Design review of a minibinder against a Poaceae trafficking protein particle complex subunit

Target sequence: MGTVAIYSLFIINKSGGLIYYKDYGSAGRMDTNDSLRLASLWHSMHAISQQLSPTTGCTGIDLLQAHNFDLHCFQSLTGTKFFVVCETGAQNMEILLKTIYELYTEFVLKNPFYEMEMPIRCELFDLNLAQVIQKDRVALLGR

Starting binder, 63 residues: ELKIRFNRPFPNEDALLRIVELFIEIYEILKEIYGDEDEEEEEEILRMTINPGGEKVTVIIEQ

Backbone model:
Amino acid sequence: MGTVAIYSLFIINKSGGLIYYKDYGSAGRMDTNDSLRLASLWHSMHAISQQLSPTTGCTGIDLLQAHNFDLHCFQSLTGTKFFVVCETGAQNMEILLKTIYELYTEFVLKNPFYEMEMPIRCELFDLNLAQVIQKDRVALLGR
Amino acid sequence: ELKIRFNRPFPNEDALLRIVELFIEIYEILKEIYGDEDEEEEEEILRMTINPGGEKVTVIIEQ
């Protein structure tokens, strides 16, 4: 059932700013106020999670699970956070997030006119991301 | 109302409770868009996996 396991993608800079949001489902697009509030809440939750460990290597929160959806998070060493909202039980979301991070490094960070911490406005990132998401879960899940 | 359990002892309970509050707010936003409105409020079990320094802790929140 379903050709796409992912509902949405959020990319949040280290200061808590929402720098990218993409909706992949037919459930409706989150409006700007809600998406900004979600990013702020996630940033706050991540910051507090570091109080749970004195080490700087704490990754914070990896997975939130609810009845009707899961949320997976990946944080880069520079503090950029990538999280996806997906179907419950979707597999290989860690691989997907690492792939998305590679697209971000290749097409966004390597653009000499793009400043970190700013919203992502890169057509090549958008196009390559869409191809990764649209290739369906067989290619990403590695069955 | 809210019942909170851990799979092991947790050293900083105040910080964890704050994280749970934030998780519930995030959940409420996401539920309106992606959730099934008819069933979440009475029997929802929410799970959070935290990785504080390489050892995972599962927090179970029952509403």

The site on this subunit combined a largely hydrophobic helical face (L38, L41, W42, M45, I48, L52) with a strand running through D62 to Q65. The binder's first helix lay along that face and reached target M30, F69 and V85, while its second strand paired with the target strand through backbone hydrogen bonds. All structures and binding outcomes described here were predicted from modeled complexes, and none was measured. Each design was made from, and compared with, the best sequence up to that point, called the parent sequence.

1. The edit P52I replaced a proline in the binder's second strand that only grazed target S53 and C58. It was predicted to stabilize the complex greatly, and the design became the parent sequence. I52 rested against target T56 and C58, and binder R47 gained contact with target Q65. Isoleucine probably filled the space beside this target loop better, and it generally suits a strand better than proline does.

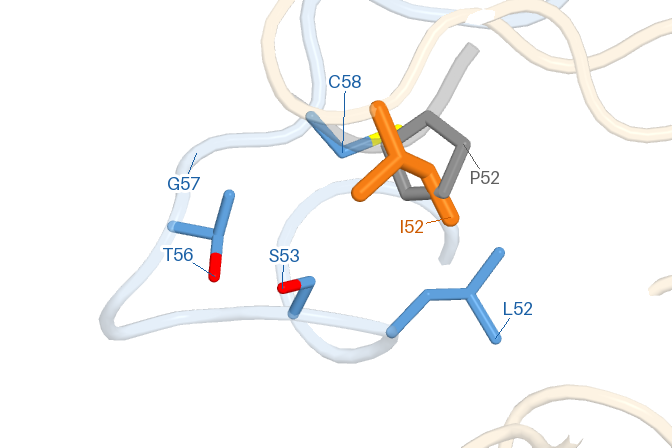
P52I beside target S53, T56 and C58, with the old side chain in gray, the new one in orange and target residues in blue. Only one of the repeated predictions is pictured each time, with dashes for its possible hydrogen bonds; a bond that most other predictions lack is treated as absent in the text.

2. In A15L+I26R+Y34R+M48V, A15 had been near target L52, I26 had sat among target L38, L41, W42 and M45, and M48 had touched target I61 and L64. Y34 had met target Y7 and V85 and hydrogen-bonded to S8. By the model, this design was far less likely to bind. L15 reached target Q51 and L52, and V48 kept both partners. R26 bonded to target S44 but lost L38 and W42, while R34 lost target S8 and V85. Two charges in mostly nonpolar surroundings were a plausible cause, though neither was tested alone.

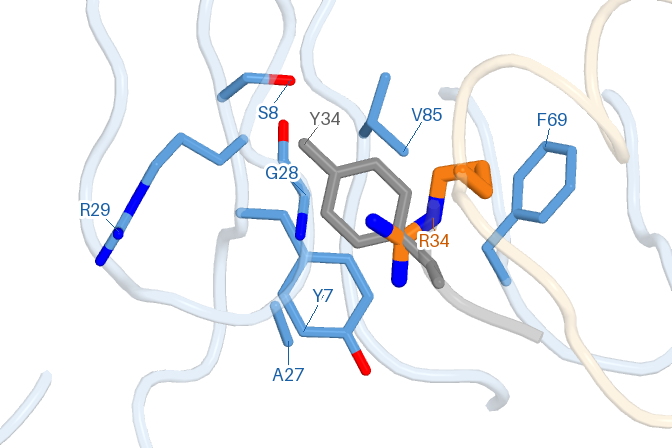
Y34R with target Y7, S8, F69 and V85.

3. M48Y changed the strand methionine that lay against target I61 and L64. The design was predicted to bind more weakly. Y48 retained only L64, and binder T49 lost its backbone hydrogen bond to target D62, suggesting that the rigid ring disturbed the strand pairing.

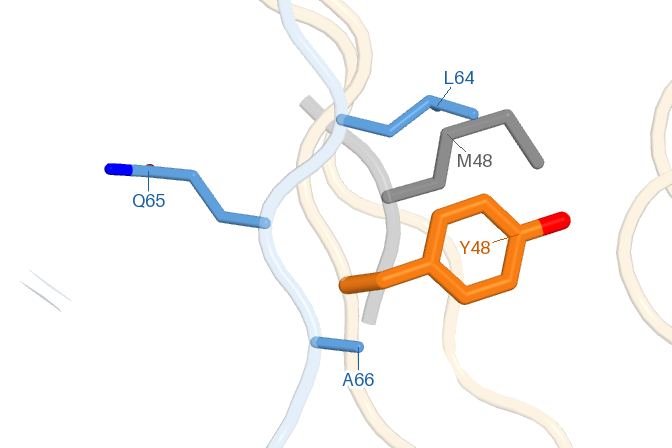
M48Y near target L64, Q65 and A66, with the old binder laid onto the new pose.

4. F6P+I33V altered a first-strand residue with no lasting target contact and a helix residue touching target M30. The pair was superior by the score and was carried forward. P6 stayed off the interface, V33 still met M30, and binder E32 now sat close to the like-charged target D34. These contacts did not explain the gain.

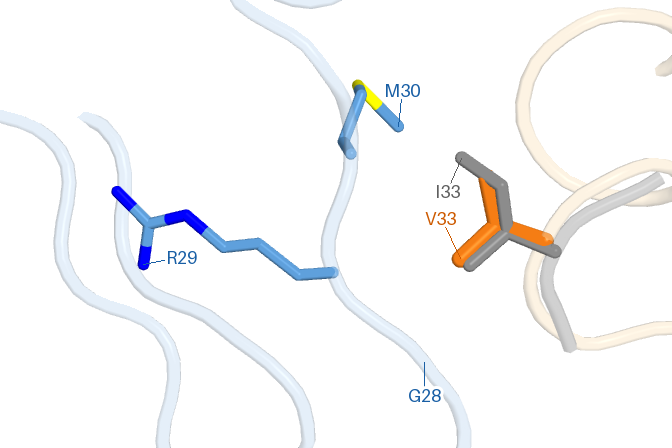
I33V beside target G28, R29 and M30.

5. Before F23L+I26F+R47H+K56E, F23 had touched target L64 and I26 the target's helical face. R47 had paired with the backbone of target Q65, and K56 had formed a salt bridge with target E94. Together the edits were predicted to destabilize the complex severely. L23 added target M45 and F26 added target L71, but the Q65 bond from position 47 and the salt bridge both disappeared. Those losses or crowding at position 26 may have contributed.

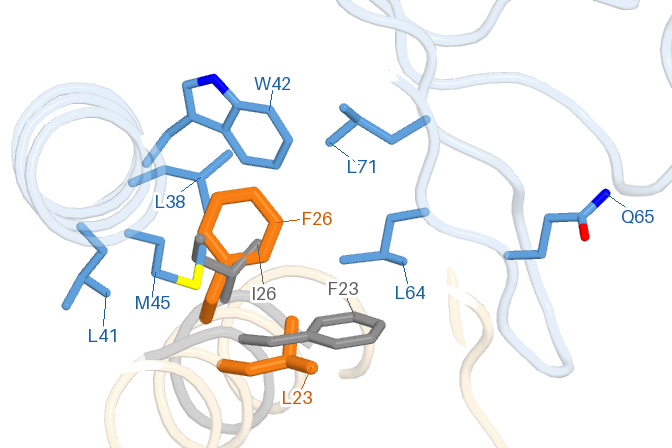
I26F+F23L among target L38, L41, W42, M45, L64 and L71.

6. L46V shortened a strand residue that leaned on target A66. Predicted binding was much weaker. V46 still touched A66 and no other contact changed, so the contacts offered no explanation for so large a loss.

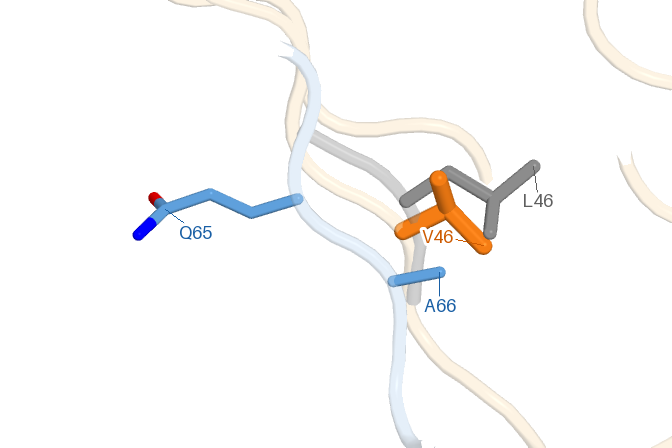
L46V next to target Q65 and A66.

7. I26F, now alone, enlarged the helix residue surrounded by target L38, L41, W42 and M45. The model rated the design less likely to bind. F26 kept all four partners and added target L64, L71 and F83, but binder L30 lost target V85. The ring may have been too bulky to let the rest of the helix settle, despite its wider reach.

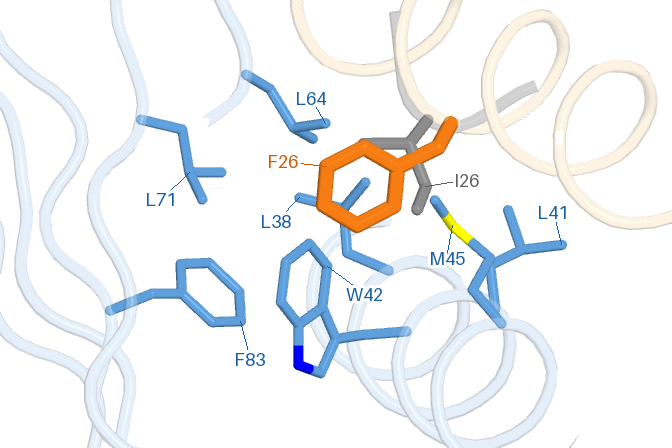
I26F with target L38, L41, W42, M45, L64, L71 and F83.

8. E42K+L46V combined a charge reversal at a loop position lacking any regular target partner with the shortening of the leucine on target A66. The result was inferior by the score. K42 found no partner, V46 stayed on A66, and binder I52 gained target L52. Given design 6, the valine was the likely liability.

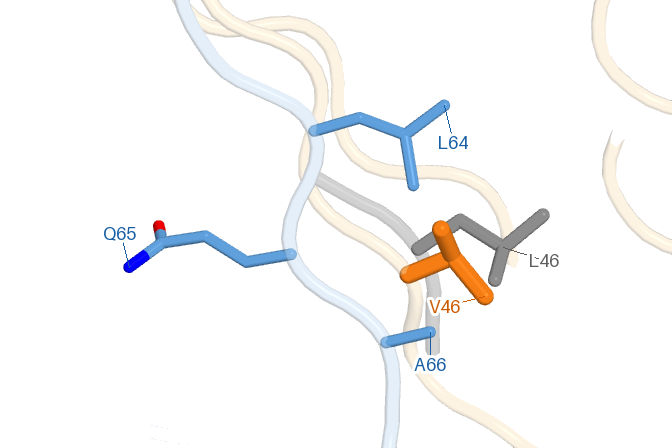
L46V alongside target L64, Q65 and A66.

9. In L30F+T49L, the helix leucine had contacted target L38, F69 and V85, and the strand threonine had made backbone bonds to target D62 and L63. This design was predicted to bind more weakly. All those contacts survived, while F30 added target F10, M30 and L71 and the L49 side chain met target L63. Overfilling at position 30 or the loss of a strand-favoring threonine could have been responsible, but the two were not separated.

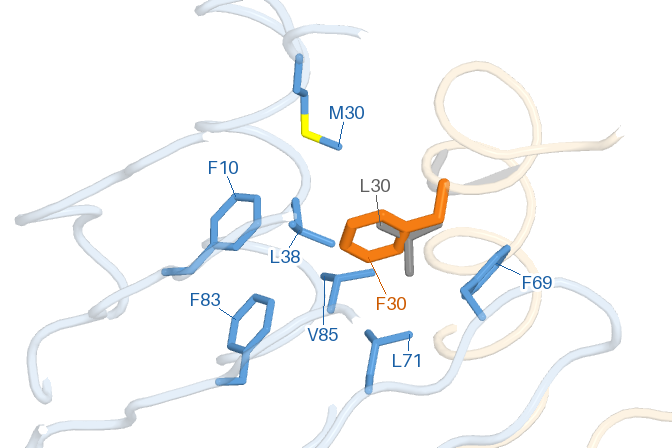
L30F among target F10, M30, L38, F69, L71 and V85.

10. K31R+G53D replaced a helix lysine that brushed target F69 and a loop glycine bonded to the backbone of target G57. The modeled likelihood of binding was about the same, and the parent sequence stood. R31 remained peripheral, while D53 hydrogen-bonded to target S53, C58 and T59. The new bonds may only have repaid the cost of stripping water from the aspartate.

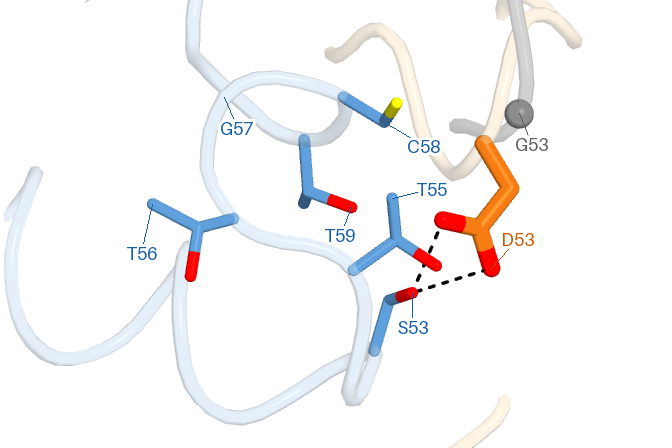
G53D beside target S53, G57, C58 and T59.

11. F23D+V33L changed the helix residues lying on target L64 and M30, respectively. By the score, the design was far inferior. L33 still met M30, whereas D23 left L64 and lay against target M45 and I61. A carboxylate among nonpolar side chains was the more probable cause, although neither edit was isolated.

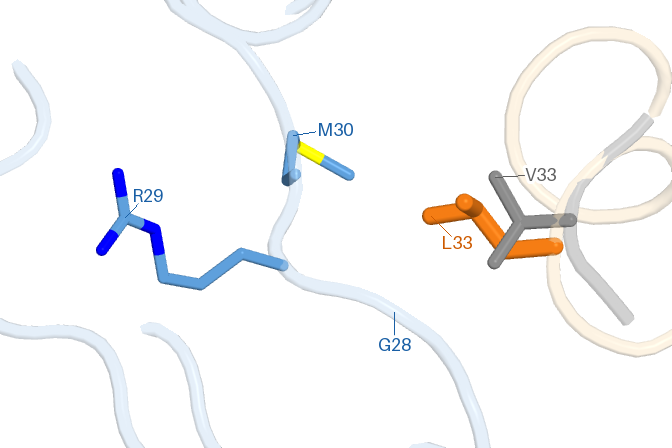
V33L with target G28, R29 and M30.

12. R47N+I52H edited the second strand, where R47 had both touched and hydrogen-bonded to target Q65, and I52 had contacted target S53, T56 and C58. The design was predicted to bind far more weakly. N47 kept only the backbone bond, and H52 met target L52 and S53 but left T56 and C58. Giving up the loop contacts gained in design 1 plausibly accounted for part of the decline.

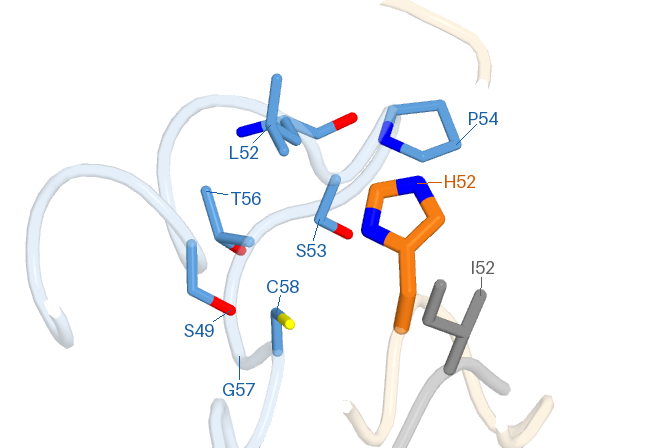
I52H near target L52, S53, T56 and C58.

13. F23Y+I26M+G35K+E39G involved the helix residues on target L64 and the helical face, plus two loop residues at target N68, which G35 had skimmed and E39 had hydrogen-bonded. Predicted stability was essentially unchanged, and the edits were not kept. Y23 touched target L64 and A66, M26 touched target L38, M45, L64 and L71, and both loop positions lost contact. The interface seemed to tolerate another aromatic at 23 and a flexible hydrophobe at 26, unless gains and losses canceled.

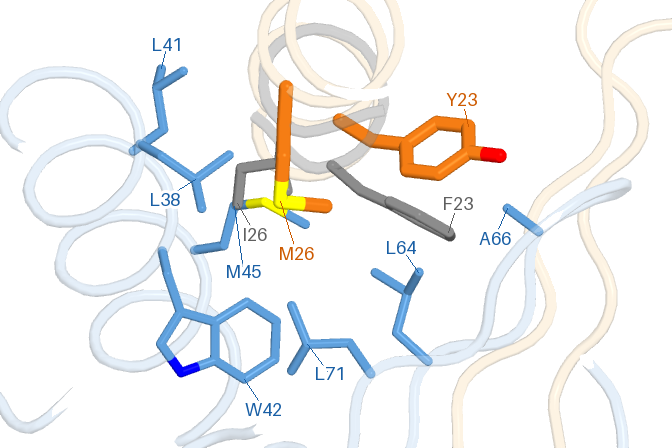
I26M+F23Y among target L38, M45, L64, A66 and L71.

14. Ahead of Y27I+V33D+G35S+L46Y, Y27 had covered target A66 and F69, V33 had touched target M30, G35 had been near target N68, and L46 had met target A66. The combination was predicted to destabilize the complex. S35 bonded to N68 and Y46 kept A66, but I27 lost A66, D33 sat close to target D34, and binder I29 lost M30. Charge repulsion and the smaller side chain at 27 were both reasonable suspects.

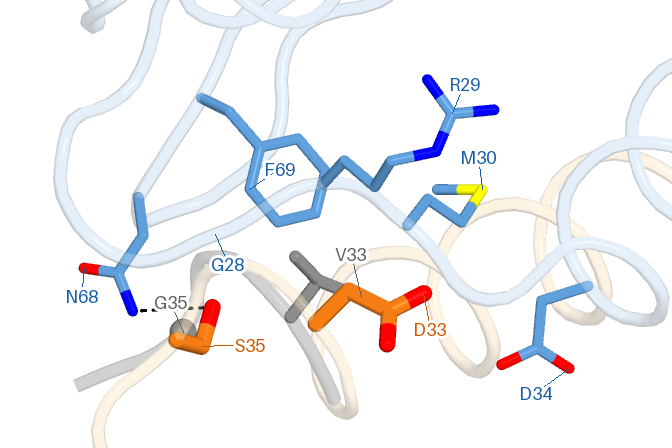
V33D+G35S with target M30, D34, N68 and F69.

15. In E1G+E32R+R47H+G53D, E1 had lacked a target partner and E32 had faced the like-charged target D34. R47 and G53 had made backbone bonds to target Q65 and G57, respectively. The design was predicted to bind more tightly and became the parent sequence. R32 formed a salt bridge with D34, D53 bonded to target S53 and touched C58, H47 kept only marginal contact, and G1 stayed free. Turning repulsion into attraction was an appealing explanation, since R47H and G53D had each appeared in designs that brought no gain, but E32R was never tested alone.

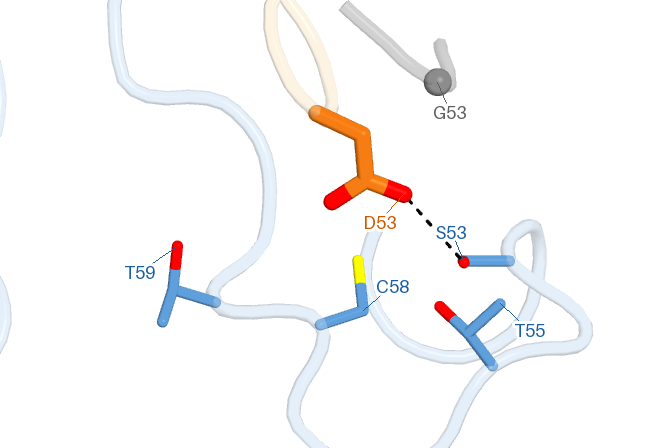
G53D near target S53, T55, C58 and T59, with the old binder laid onto the new pose.

16. F23M+E25L+I29F+D53M replaced the ring on target L64 and A66, the glutamate bridging to target R37, the isoleucine against target M30, D34 and R37, and the aspartate bonded to target S53. Binding was far less likely, by the model. M23 met target M45 and L64, F29 added target L38, and M53 touched target C58 and T59. However, the R37 bridge, the S53 bond and the bridge from binder R32 to target D34 all vanished. The added nonpolar contact apparently could not replace these polar interactions.

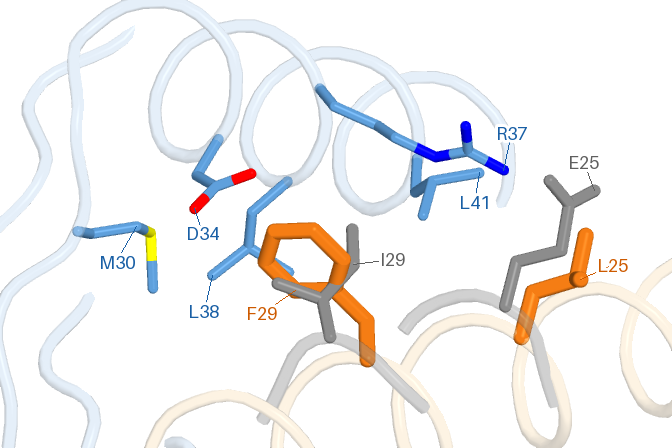
I29F+E25L beside target M30, D34, R37, L38 and L41.

Design 15 was the best overall and was predicted to bind far more tightly than the starting binder. It carried E1G+F6P+E32R+I33V+R47H+P52I+G53D.

Final sequence: GLKIRPNRPFPNEDALLRIVELFIEIYEILKRVYGDEDEEEEEEILHMTINIDGEKVTVIIEQ

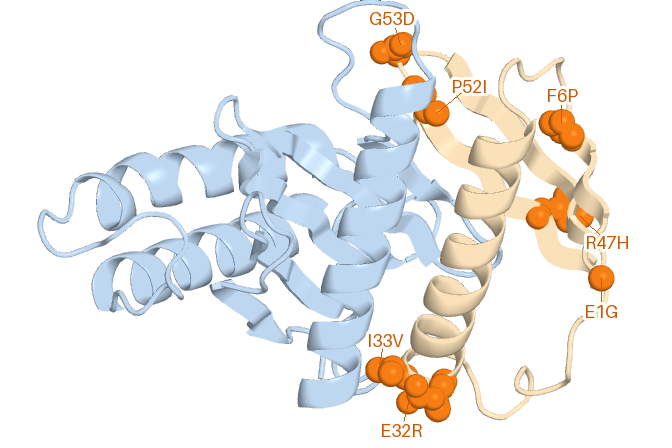
The whole final complex, with the target in pale blue, the binder in pale orange and side chains that differ from the start as orange spheres.

On the binder helix, the predictions favored aliphatic side chains at I19, L22, I26, I29 and L30 against the target's nonpolar surface. Aromatics at 23, 27 and 34 flanked them, with Y34 also hydrogen-bonding to target S8. At the rim they favored complementary charges, with E25 opposite target R37 and R32 opposite target D34.

Along the binder strand, they favored backbone pairing with target D62, L63 and Q65, together with leucine at 46, methionine at 48 and isoleucine at 52, the only gain traced to a single edit. The modeled pairing had shifted by two residues in the final complex, where T49 bonded to target Q65, N51 bonded to target D62 and L63, and I52 lay on target I61, so these preferences may depend on the register.

The predictions argued against phenylalanine at 26, valine at 46 and tyrosine at 48, each tested alone. With less certainty, because the edits came in groups, they also disfavored charges at 23, 26 or 34, an acid near target D34, a ring at 30 or 52, and trading the rim salt bridges for more hydrophobic bulk.